# A nanobody against Haloarcula japonica dihydrofolate reductase

Target, dihydrofolate reductase from Haloarcula japonica: MKLSLIAAVAANGVIGAGGDIPWQFPEDLTHFKQTTIGHPVIMGRRTFESIRRELGGPLPERLNIVLTTTPHRLPDNVTAVTSTTAALAEAADSDASTAYVIGGATVYKQFLPQADELILTELTAAFDGDTVFPTVDWSCWTETDRTTHSDFDIVKYTRTSSDSE

Starting nanobody, numbered sequentially along the chain: QVQLQESGGGLVQAGGSLRLSCAASRSFSDVLYMNWYRQPPGMQRELVATINNRGSTAYADSVKGRFTISRDRARNTVYLQMNSLKPEDTGVYYCNAFYSLDPDELPEQYWGQGTQVTVSS

This is the structural model for those sequences.
């Protein structure tokens, strides 16, 4: 199973402000849905709470895996786990070929060492925020795809290896 | 554990220029982003300019073409050159940085104390 981090990142590195995303781009929301639908998605509790406020529940048509120290506080329609190992085990039990890590910053950092792919929506504008995407050693990553939009690029990175692919 | 100290604010006539400086107590080898914010009187703080550790910059629309962010790695100092100043540029200007001091932790945000810029008509 491939592990992919999917995120939108402002020009100043910001991914969030006060636990929320400070922008709305409909084309990026469509990209997110099309990429993740039918796949397990792994997130932290704050990210799940933000989704619940916006949608009234978990992301539809996806196995929602929430990493939390308080699993009993989550509704029965999500899979609550207390470790990265448990999150990956739950994702692997699905038939899907890819699991997506969807945030926030702590969860991105926890899974980054194991990630095979980064799918970043790189915004051209900077936004005020208190949370940035974790430090990436870019010498270990190769850009493999880029799609240009008016307000952002969607960029895919895969780990660089000493062998081709 | 990072201290940021702004300087260079003051009173200036509309159309004038100022250069703000922000000296950091820690090496820029650990910095991810350096930012300038401003807080106009009675308004919320707003992001003005950013420079990342690779030298890429971005600006708020209201200052593009008039303001330039730059840095001096040897002096651990970031600058904001402000040209063609307008009364609406009046406010307290803050230096802000994200540092990665501990690779096992998330990047940490630090703020300076601010320097007043007043643009008179």

All structures and binding changes described here were computed, not measured.

## CDR3 and the target strand around Val132

The first variant gave the binder glutamate in place of Asn35, asparagine in place of Ser100, tyrosine in place of Pro103 and aspartate in place of Leu106. Asn35 had grazed target Asn12, Ser100 had hydrogen-bonded to target Thr135, and the Pro103 backbone to target Lys109. Leu106 had rested against target Ala105, Thr106 and Lys109. Given these substitutions, the binder was predicted to bind far worse than its parent, the starting design. It could not be placed reliably, although burying a charge where leucine had sat was a plausible cost.

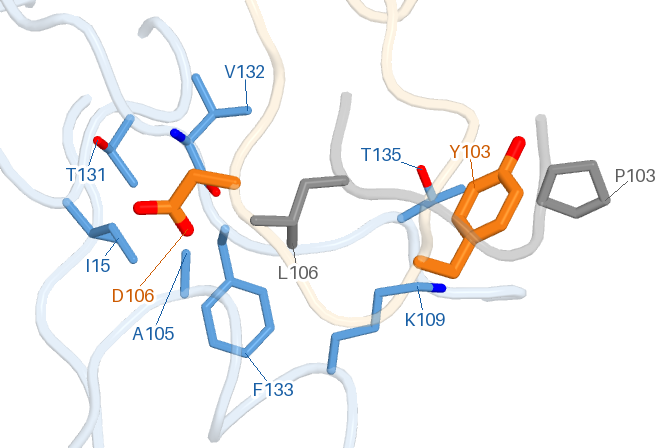
Tyrosine in place of Pro103 and aspartate in place of Leu106, overlaid on the parent's pose, with old side chains gray, new ones orange and target residues, including Ala105 and Lys109, blue. Only one of the repeated predictions is pictured each time, with dashes for its possible hydrogen bonds; a bond that most other predictions lack is treated as absent in the text.

Serine in place of Phe98 was paired with methionine in place of Glu105. The binder's Phe98 had lain against target Asp130 and Val132, while its Glu105 had only brushed target Lys109. In silico, affinity declined steeply relative to the parent. No dependable complex emerged, and the lost ring seemed the likelier cause, since the glutamate had made so little contact.

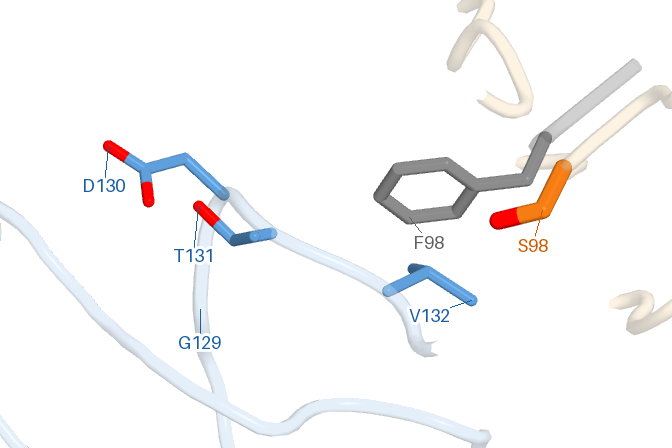
Serine in place of Phe98, near target Asp130 and Val132.

Next came asparagine in place of Tyr33 and aspartate in place of Phe98. The tyrosine, in CDR1, had covered target Asn12 and Gly13, and the phenylalanine target Asp130 and Val132. When this variant was compared with the parent, its predicted binding was judged far worse. Its position was uncertain. Two aromatic surfaces were gone, and the new aspartate may also have repelled target Asp130.

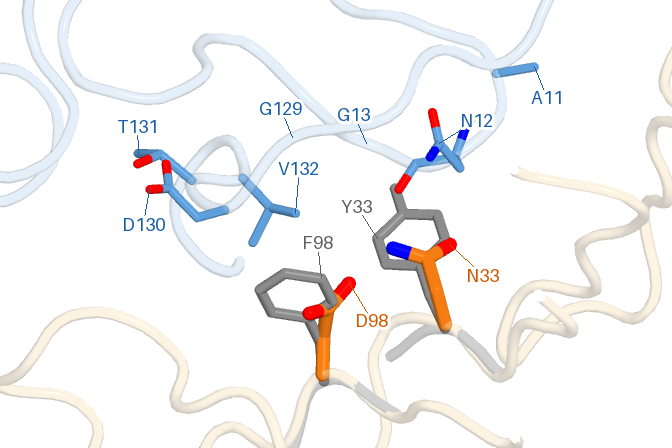
Asparagine in place of Tyr33 and aspartate in place of Phe98, overlaid on the parent's pose near target Asn12, Gly13, Asp130 and Val132.

Another variant combined asparagine in place of Phe98 with asparagine in place of Ser100, changing the ring over target Asp130 and Val132 and the hydrogen-bond partner of target Thr135. Relative to the parent, this made a much poorer binder in the model. No convincing pose was found. The new side chains were neutral, which suggested that lost packing at position 98 could matter even without charge repulsion.

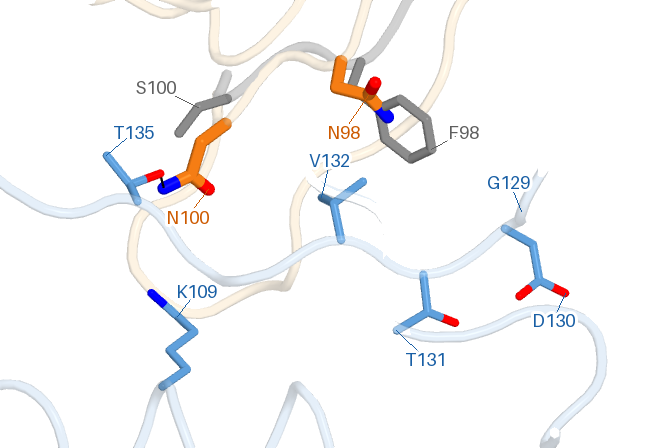
Asparagine in place of both Phe98 and Ser100, near target Asp130, Val132 and Thr135.

## CDR1, CDR2 and the target loop at Ala11 and Asn12

In CDR2, the binder received asparagine in place of Arg54 and glutamate in place of Ala58. Arg54 had just reached target Trp138, and Ala58 had skimmed target Ala11, Thr124 and Ala126. The variant's modelled grip was looser than before. Glu58 leaned on target Ala11, and binder Asn52 gained a hydrogen bond to that residue's backbone, but Asn54 held no lasting contact. The gains apparently failed to offset losing arginine or adding negative charge against an acidic target.

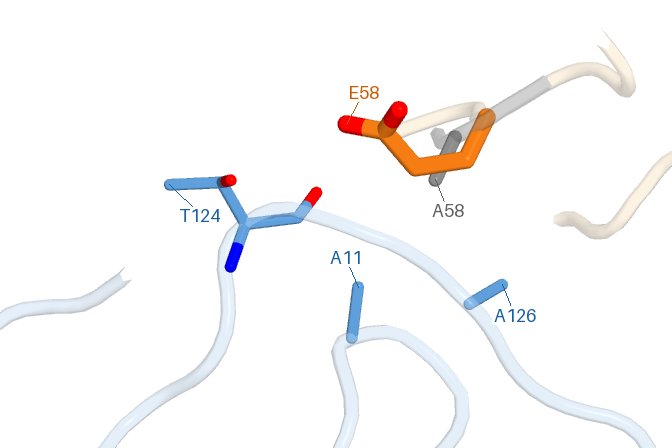
Glutamate in place of Ala58, near target Ala11, Thr124 and Ala126.

The following variant carried tyrosine in place of Leu32, isoleucine in place of Tyr33, glycine in place of Thr50 and proline in place of Gln109. Leu32 had grazed target Thr135, Tyr33 and Thr50 had both met target Asn12, and Gln109 had hydrogen-bonded to the backbone of target Gly129. Our calculations indicated that the set disfavored complex formation. Tyr32 settled on target Thr135, Ile33 added target Val132, and binder Asn35 bonded to target Asn12. However, Gly50 scarcely reached the target, and the hydrogen bonds from binder positions 100 and 109 disappeared, which may have outweighed the gains.

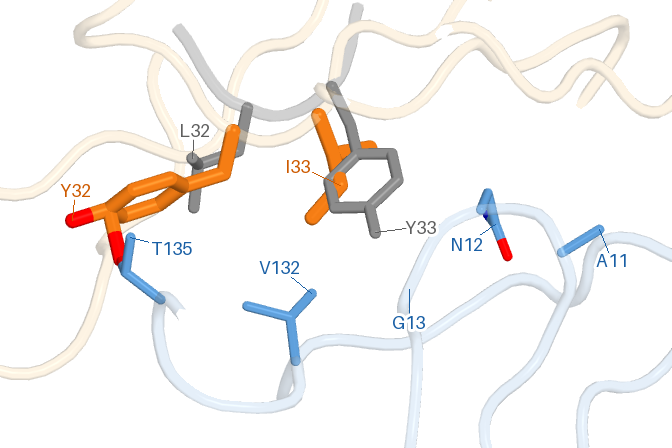
Isoleucine in place of Tyr33 and tyrosine in place of Leu32, near target Asn12, Gly13, Val132 and Thr135.

## The target surface from Asp130 to Trp138

Serine in place of Asn52 was tried with tryptophan in place of Phe98. Asn52 had lacked a steady partner, whereas Phe98 had covered target Asp130 and Val132. With this pair, the binder was expected to bind better, and the variant became the parent. Trp98 kept the same partners and Ser52 still had no steady one, while binder Ser100 and Pro107 gained packing against target Thr135 and Pro134, respectively. The larger ring may have seated CDR3 more snugly, though neither substitution was tested alone.

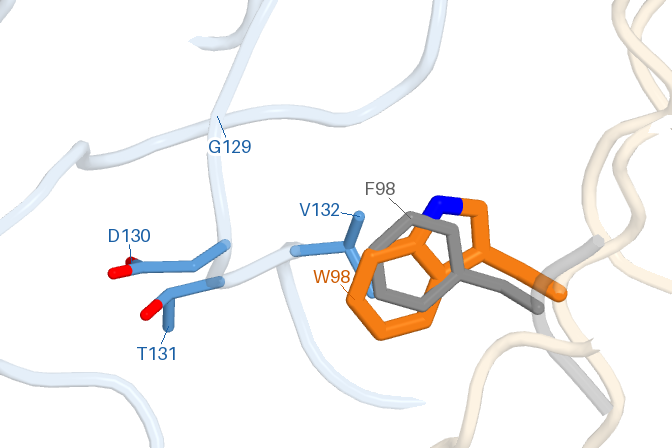
Tryptophan in place of Phe98, near target Asp130 and Val132.

This parent was given isoleucine in place of Leu32, histidine in place of Tyr33, valine in place of Pro103 and isoleucine in place of Glu105. Leu32 now rested on target Thr135 and Tyr33 on target Asn12 and Gly13. The Pro103 backbone bonded to target Lys109, which Glu105 brushed. Computed affinity fell far below the parent's. Without a reliable pose, contacts could not explain the drop.

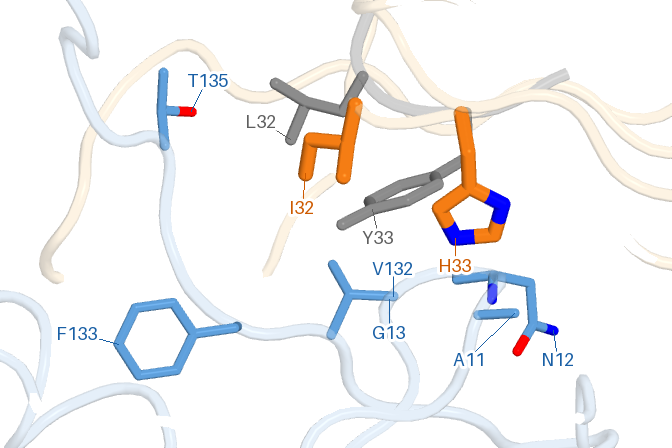
Histidine in place of Tyr33 and isoleucine in place of Leu32, overlaid on the parent's pose near target Asn12, Gly13 and Thr135.

Isoleucine in place of Leu32 was also combined with tyrosine in place of Asn35, lysine in place of Arg54 and histidine in place of Asp104. Leu32 and Arg54 had pressed against target Thr135 and Trp138, while Asn35 and Asp104 had lightly touched target Asn12 and Lys109. Against the parent, modelled binding was judged much worse. The complex was poorly defined. Tyrosine may have crowded position 35, or lysine may have lacked the flat surface that arginine offers a tryptophan.

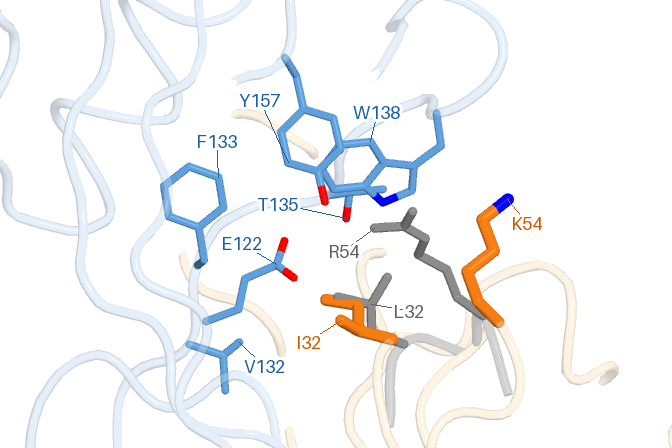
Lysine in place of Arg54 and isoleucine in place of Leu32, overlaid on the parent's pose near target Thr135, Trp138 and Tyr157.

Another set comprised alanine in place of Val31, lysine in place of Ser56, glutamine in place of Ser100 and glycine in place of Glu105. Val31 and Ser56 had made no lasting contact, Ser100 had packed against and hydrogen-bonded to target Thr135, and Glu105 had grazed target Lys109. These substitutions made a better predicted binder, and all were carried forward in the new parent. Gln100 kept a hydrogen bond to target Thr135 and added one to its backbone, probably through its longer reach. Lys56 just reached target Glu122, Gly105 still grazed target Lys109, and Ala31 stayed clear. Adding lysine and removing glutamate may also have suited the acidic target, so no single substitution could be credited.

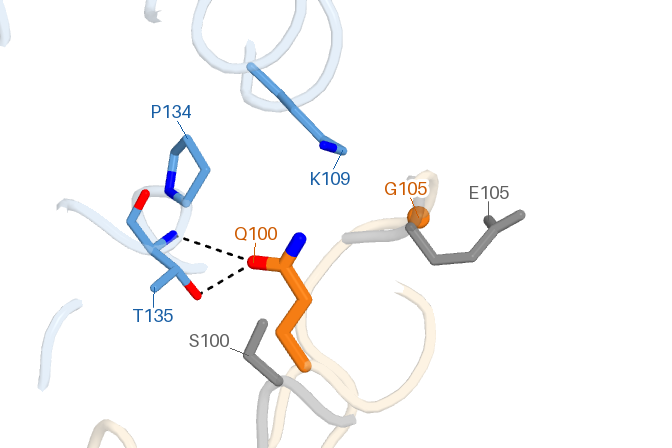
Glutamine in place of Ser100 and glycine in place of Glu105, near target Lys109, Pro134 and Thr135.

## The flanking contacts at target Asn12, Trp138 and Lys109

The binder then took leucine in place of Tyr33, valine in place of Ser52, leucine in place of Arg54 and phenylalanine in place of Gln109. In the parent, Tyr33 covered target Asn12 and Gly13, and Arg54 lay against target Trp138 while hydrogen-bonding to target Tyr157. Ser52 and Gln109 only skimmed target Ala11 and Gly129. The predicted grip was far looser than before. No trustworthy pose was obtained, but these side chains could not form hydrogen bonds and probably suited their partly polar surroundings poorly.

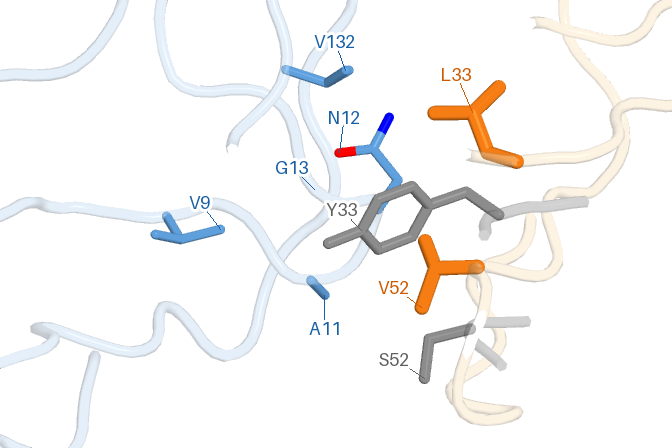
Leucine in place of Tyr33 and valine in place of Ser52, near target Ala11, Asn12 and Gly13.

Proline in place of Asn35 came with glycine in place of Asp104, proline in place of Leu106 and serine in place of Pro107. Asn35 and Asp104 had brushed target Asn12 and Lys109. Leu106 had sat against the target helix at Ala105, Thr106 and Lys109, and Pro107 against target Val132 and Pro134. Our calculations indicated that the combination strongly disfavored complex formation. The binder had no well-defined placement. Moving prolines and adding glycine could have reshaped its backbone while also removing nonpolar contact.

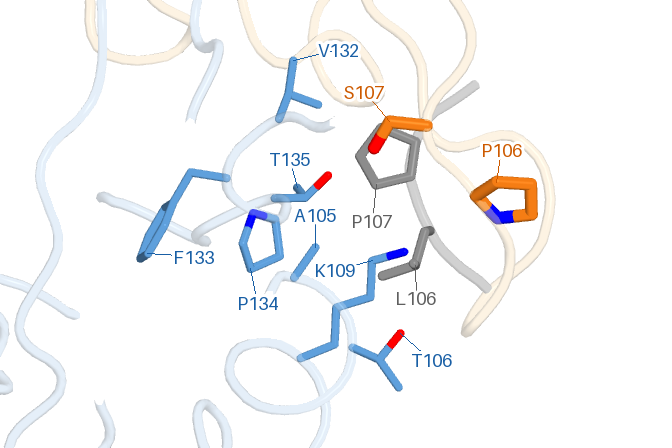
Serine in place of Pro107 and proline in place of Leu106, near target Ala105, Thr106, Lys109, Val132 and Pro134.

## Around target Thr135 and the neighboring patches

One variant had aspartate in place of Leu32, serine in place of Asn35, isoleucine in place of Arg54 and proline in place of Ala58. Leu32 had rested on target Thr135, and Arg54 had engaged target Trp138 and Tyr157. Asn35 had grazed target Asn12, and Ala58 target Ala11 and Thr124 through Ala126. So altered, the binder was expected to bind far worse. Asp32 hydrogen-bonded to target Thr135, Pro58 met target Ala11 and Ala126, and binder Lys56 formed a salt bridge with target Glu122. The losses presumably mattered more: Ile54 kept only a faint touch on target Trp138, and binder Gln100 lost its bond to the target backbone.

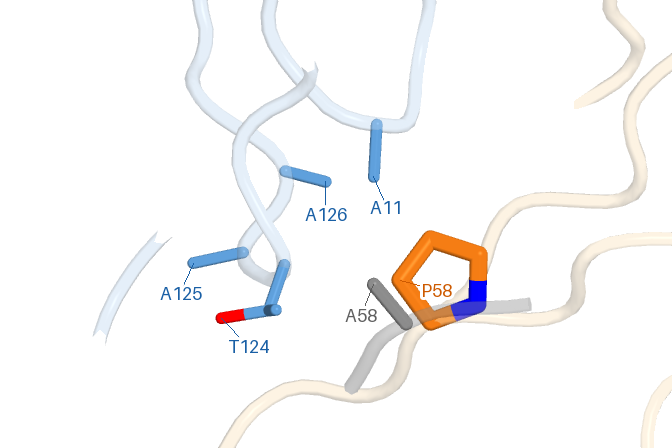
Proline in place of Ala58, near target Ala11 and Ala126.

Tyrosine in place of Leu32 was paired with aspartate in place of Leu106. These leucines had lain against target Thr135 and the target helix, respectively. In silico, affinity declined sharply from the parent's. Tyr32 reached target Val132 as well as Thr135, and the backbone of binder Asp104 bonded to target Lys109. Yet Asp106 hardly met the helix, and binder Pro107 came away from target Pro134. A short, charged side chain seemed unable to replace leucine's packing, even beside a lysine.

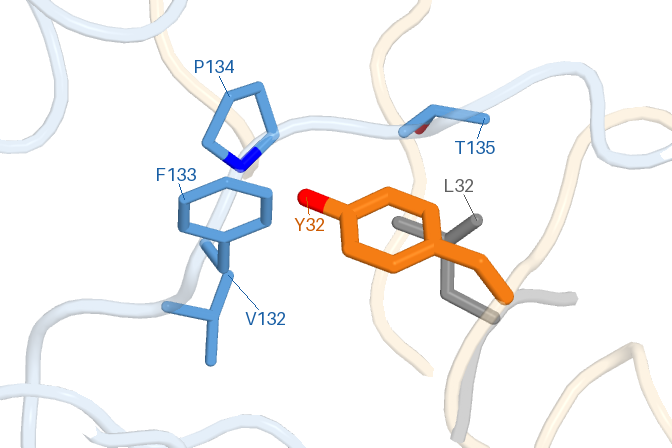
Tyrosine in place of Leu32, near target Val132 and Thr135.

Methionine in place of Leu32 was tested with glycine in place of Ala58. The leucine had contacted target Thr135, and the alanine had skimmed target Ala11 and Thr124 through Ala126. Compared with the parent, computed binding was judged far worse. Met32 touched both Pro134 and Thr135 of the target, while Gly58 retained only a slight contact with target Ala11. These small shifts did not explain so large a decline, though glycine may have loosened CDR2.

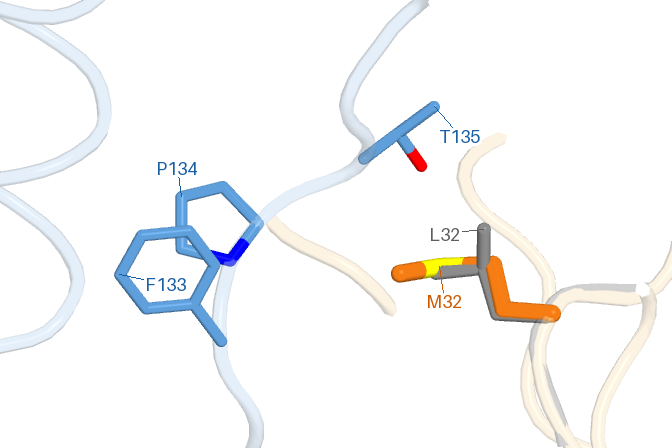
Methionine in place of Leu32, near target Pro134 and Thr135.

A further variant introduced tyrosine in place of Arg54, lysine in place of Pro103, glutamate in place of Gly105 and asparagine in place of Gln109. Arg54 had held target Trp138 and Tyr157, and the Pro103 backbone had bonded to target Lys109. Gly105 and Gln109 had brushed target Lys109 and Gly129. Relative to the parent, the result was a much poorer predicted binder. Lys103 preserved the backbone bond and Glu105 the light contact, but Tyr54 and Asn109 found no steady partners, and binder Gln100 lost its bond to the backbone of target Thr135. The losses at positions 54 and 100 offered the likeliest explanation.

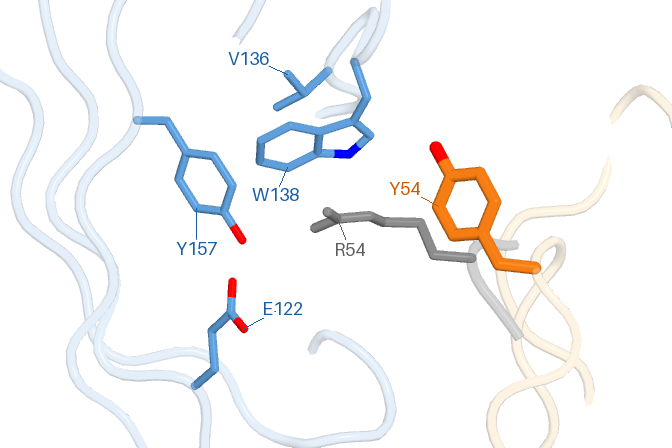
Tyrosine in place of Arg54, near target Trp138 and Tyr157.

Valine in place of Leu32 and isoleucine in place of Tyr33 were joined by tyrosine in place of Leu106 and phenylalanine in place of Pro107. The original CDR1 pair had covered target Thr135, Asn12 and Gly13, and the CDR3 pair the target's helix, Val132 and Pro134. The modelled grip was much looser than before. No reliable complex formed in the prediction, suggesting that hydrophobic character without the matching shape was insufficient.

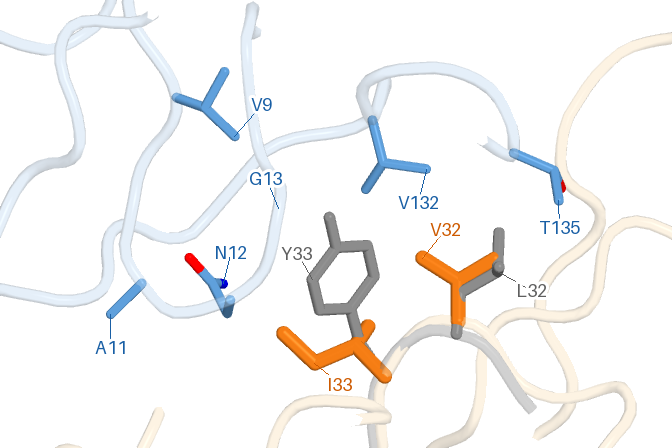
Isoleucine in place of Tyr33 and valine in place of Leu32, overlaid on the parent's pose near target Asn12, Gly13 and Thr135.

## The whole interface

The best design overall was: QVQLQESGGGLVQAGGSLRLSCAASRSFSDALYMNWYRQPPGMQRELVATISNRGKTAYADSVKGRFTISRDRARNTVYLQMNSLKPEDTGVYYCNAWYQLDPDGLPEQYWGQGTQVTVSS

It carried alanine in place of Val31, serine in place of Asn52, lysine in place of Ser56, tryptophan in place of Phe98, glutamine in place of Ser100 and glycine in place of Glu105. It was predicted to bind far better than the starting design, and its interface was modelled with confidence.

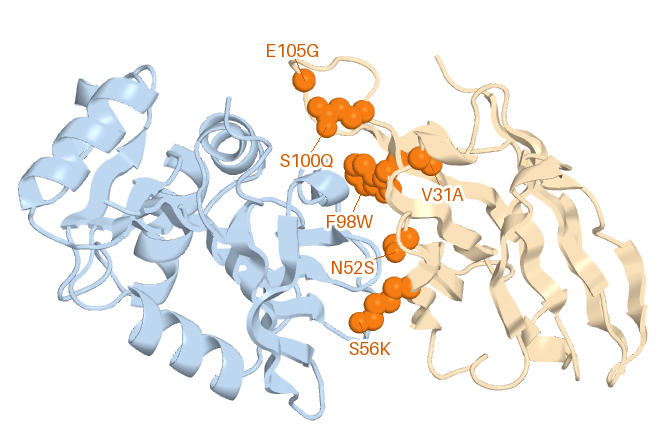
The final complex, with the target pale blue, the binder pale orange and side chains that differ from the start as orange spheres.

The predictions favored a large aromatic at binder position 98, over target Asp130 and Val132, and glutamine at 100, long enough to reach the backbone of target Thr135. They also favored keeping Tyr33 against target Asn12 and Gly13, Arg54 against target Trp138 and Tyr157, Leu106 on the target helix, and Pro107 on target Val132 and Pro134. Around these, binder Leu32 met target Thr135, Thr50 met target Ala11 and Asn12, and the Pro103 backbone bonded to target Lys109. Framework residues Tyr37 and Leu47, never varied, held the target loop from Ala126 to Asp128.

The predictions disfavored variants with small polar residues at binder position 98, aspartate or proline at 106, or replacements for Leu32, Tyr33 or Arg54. New contacts elsewhere did not rescue variants that gave up established ones. Because substitutions always came in groups, each preference for a single position remained an inference.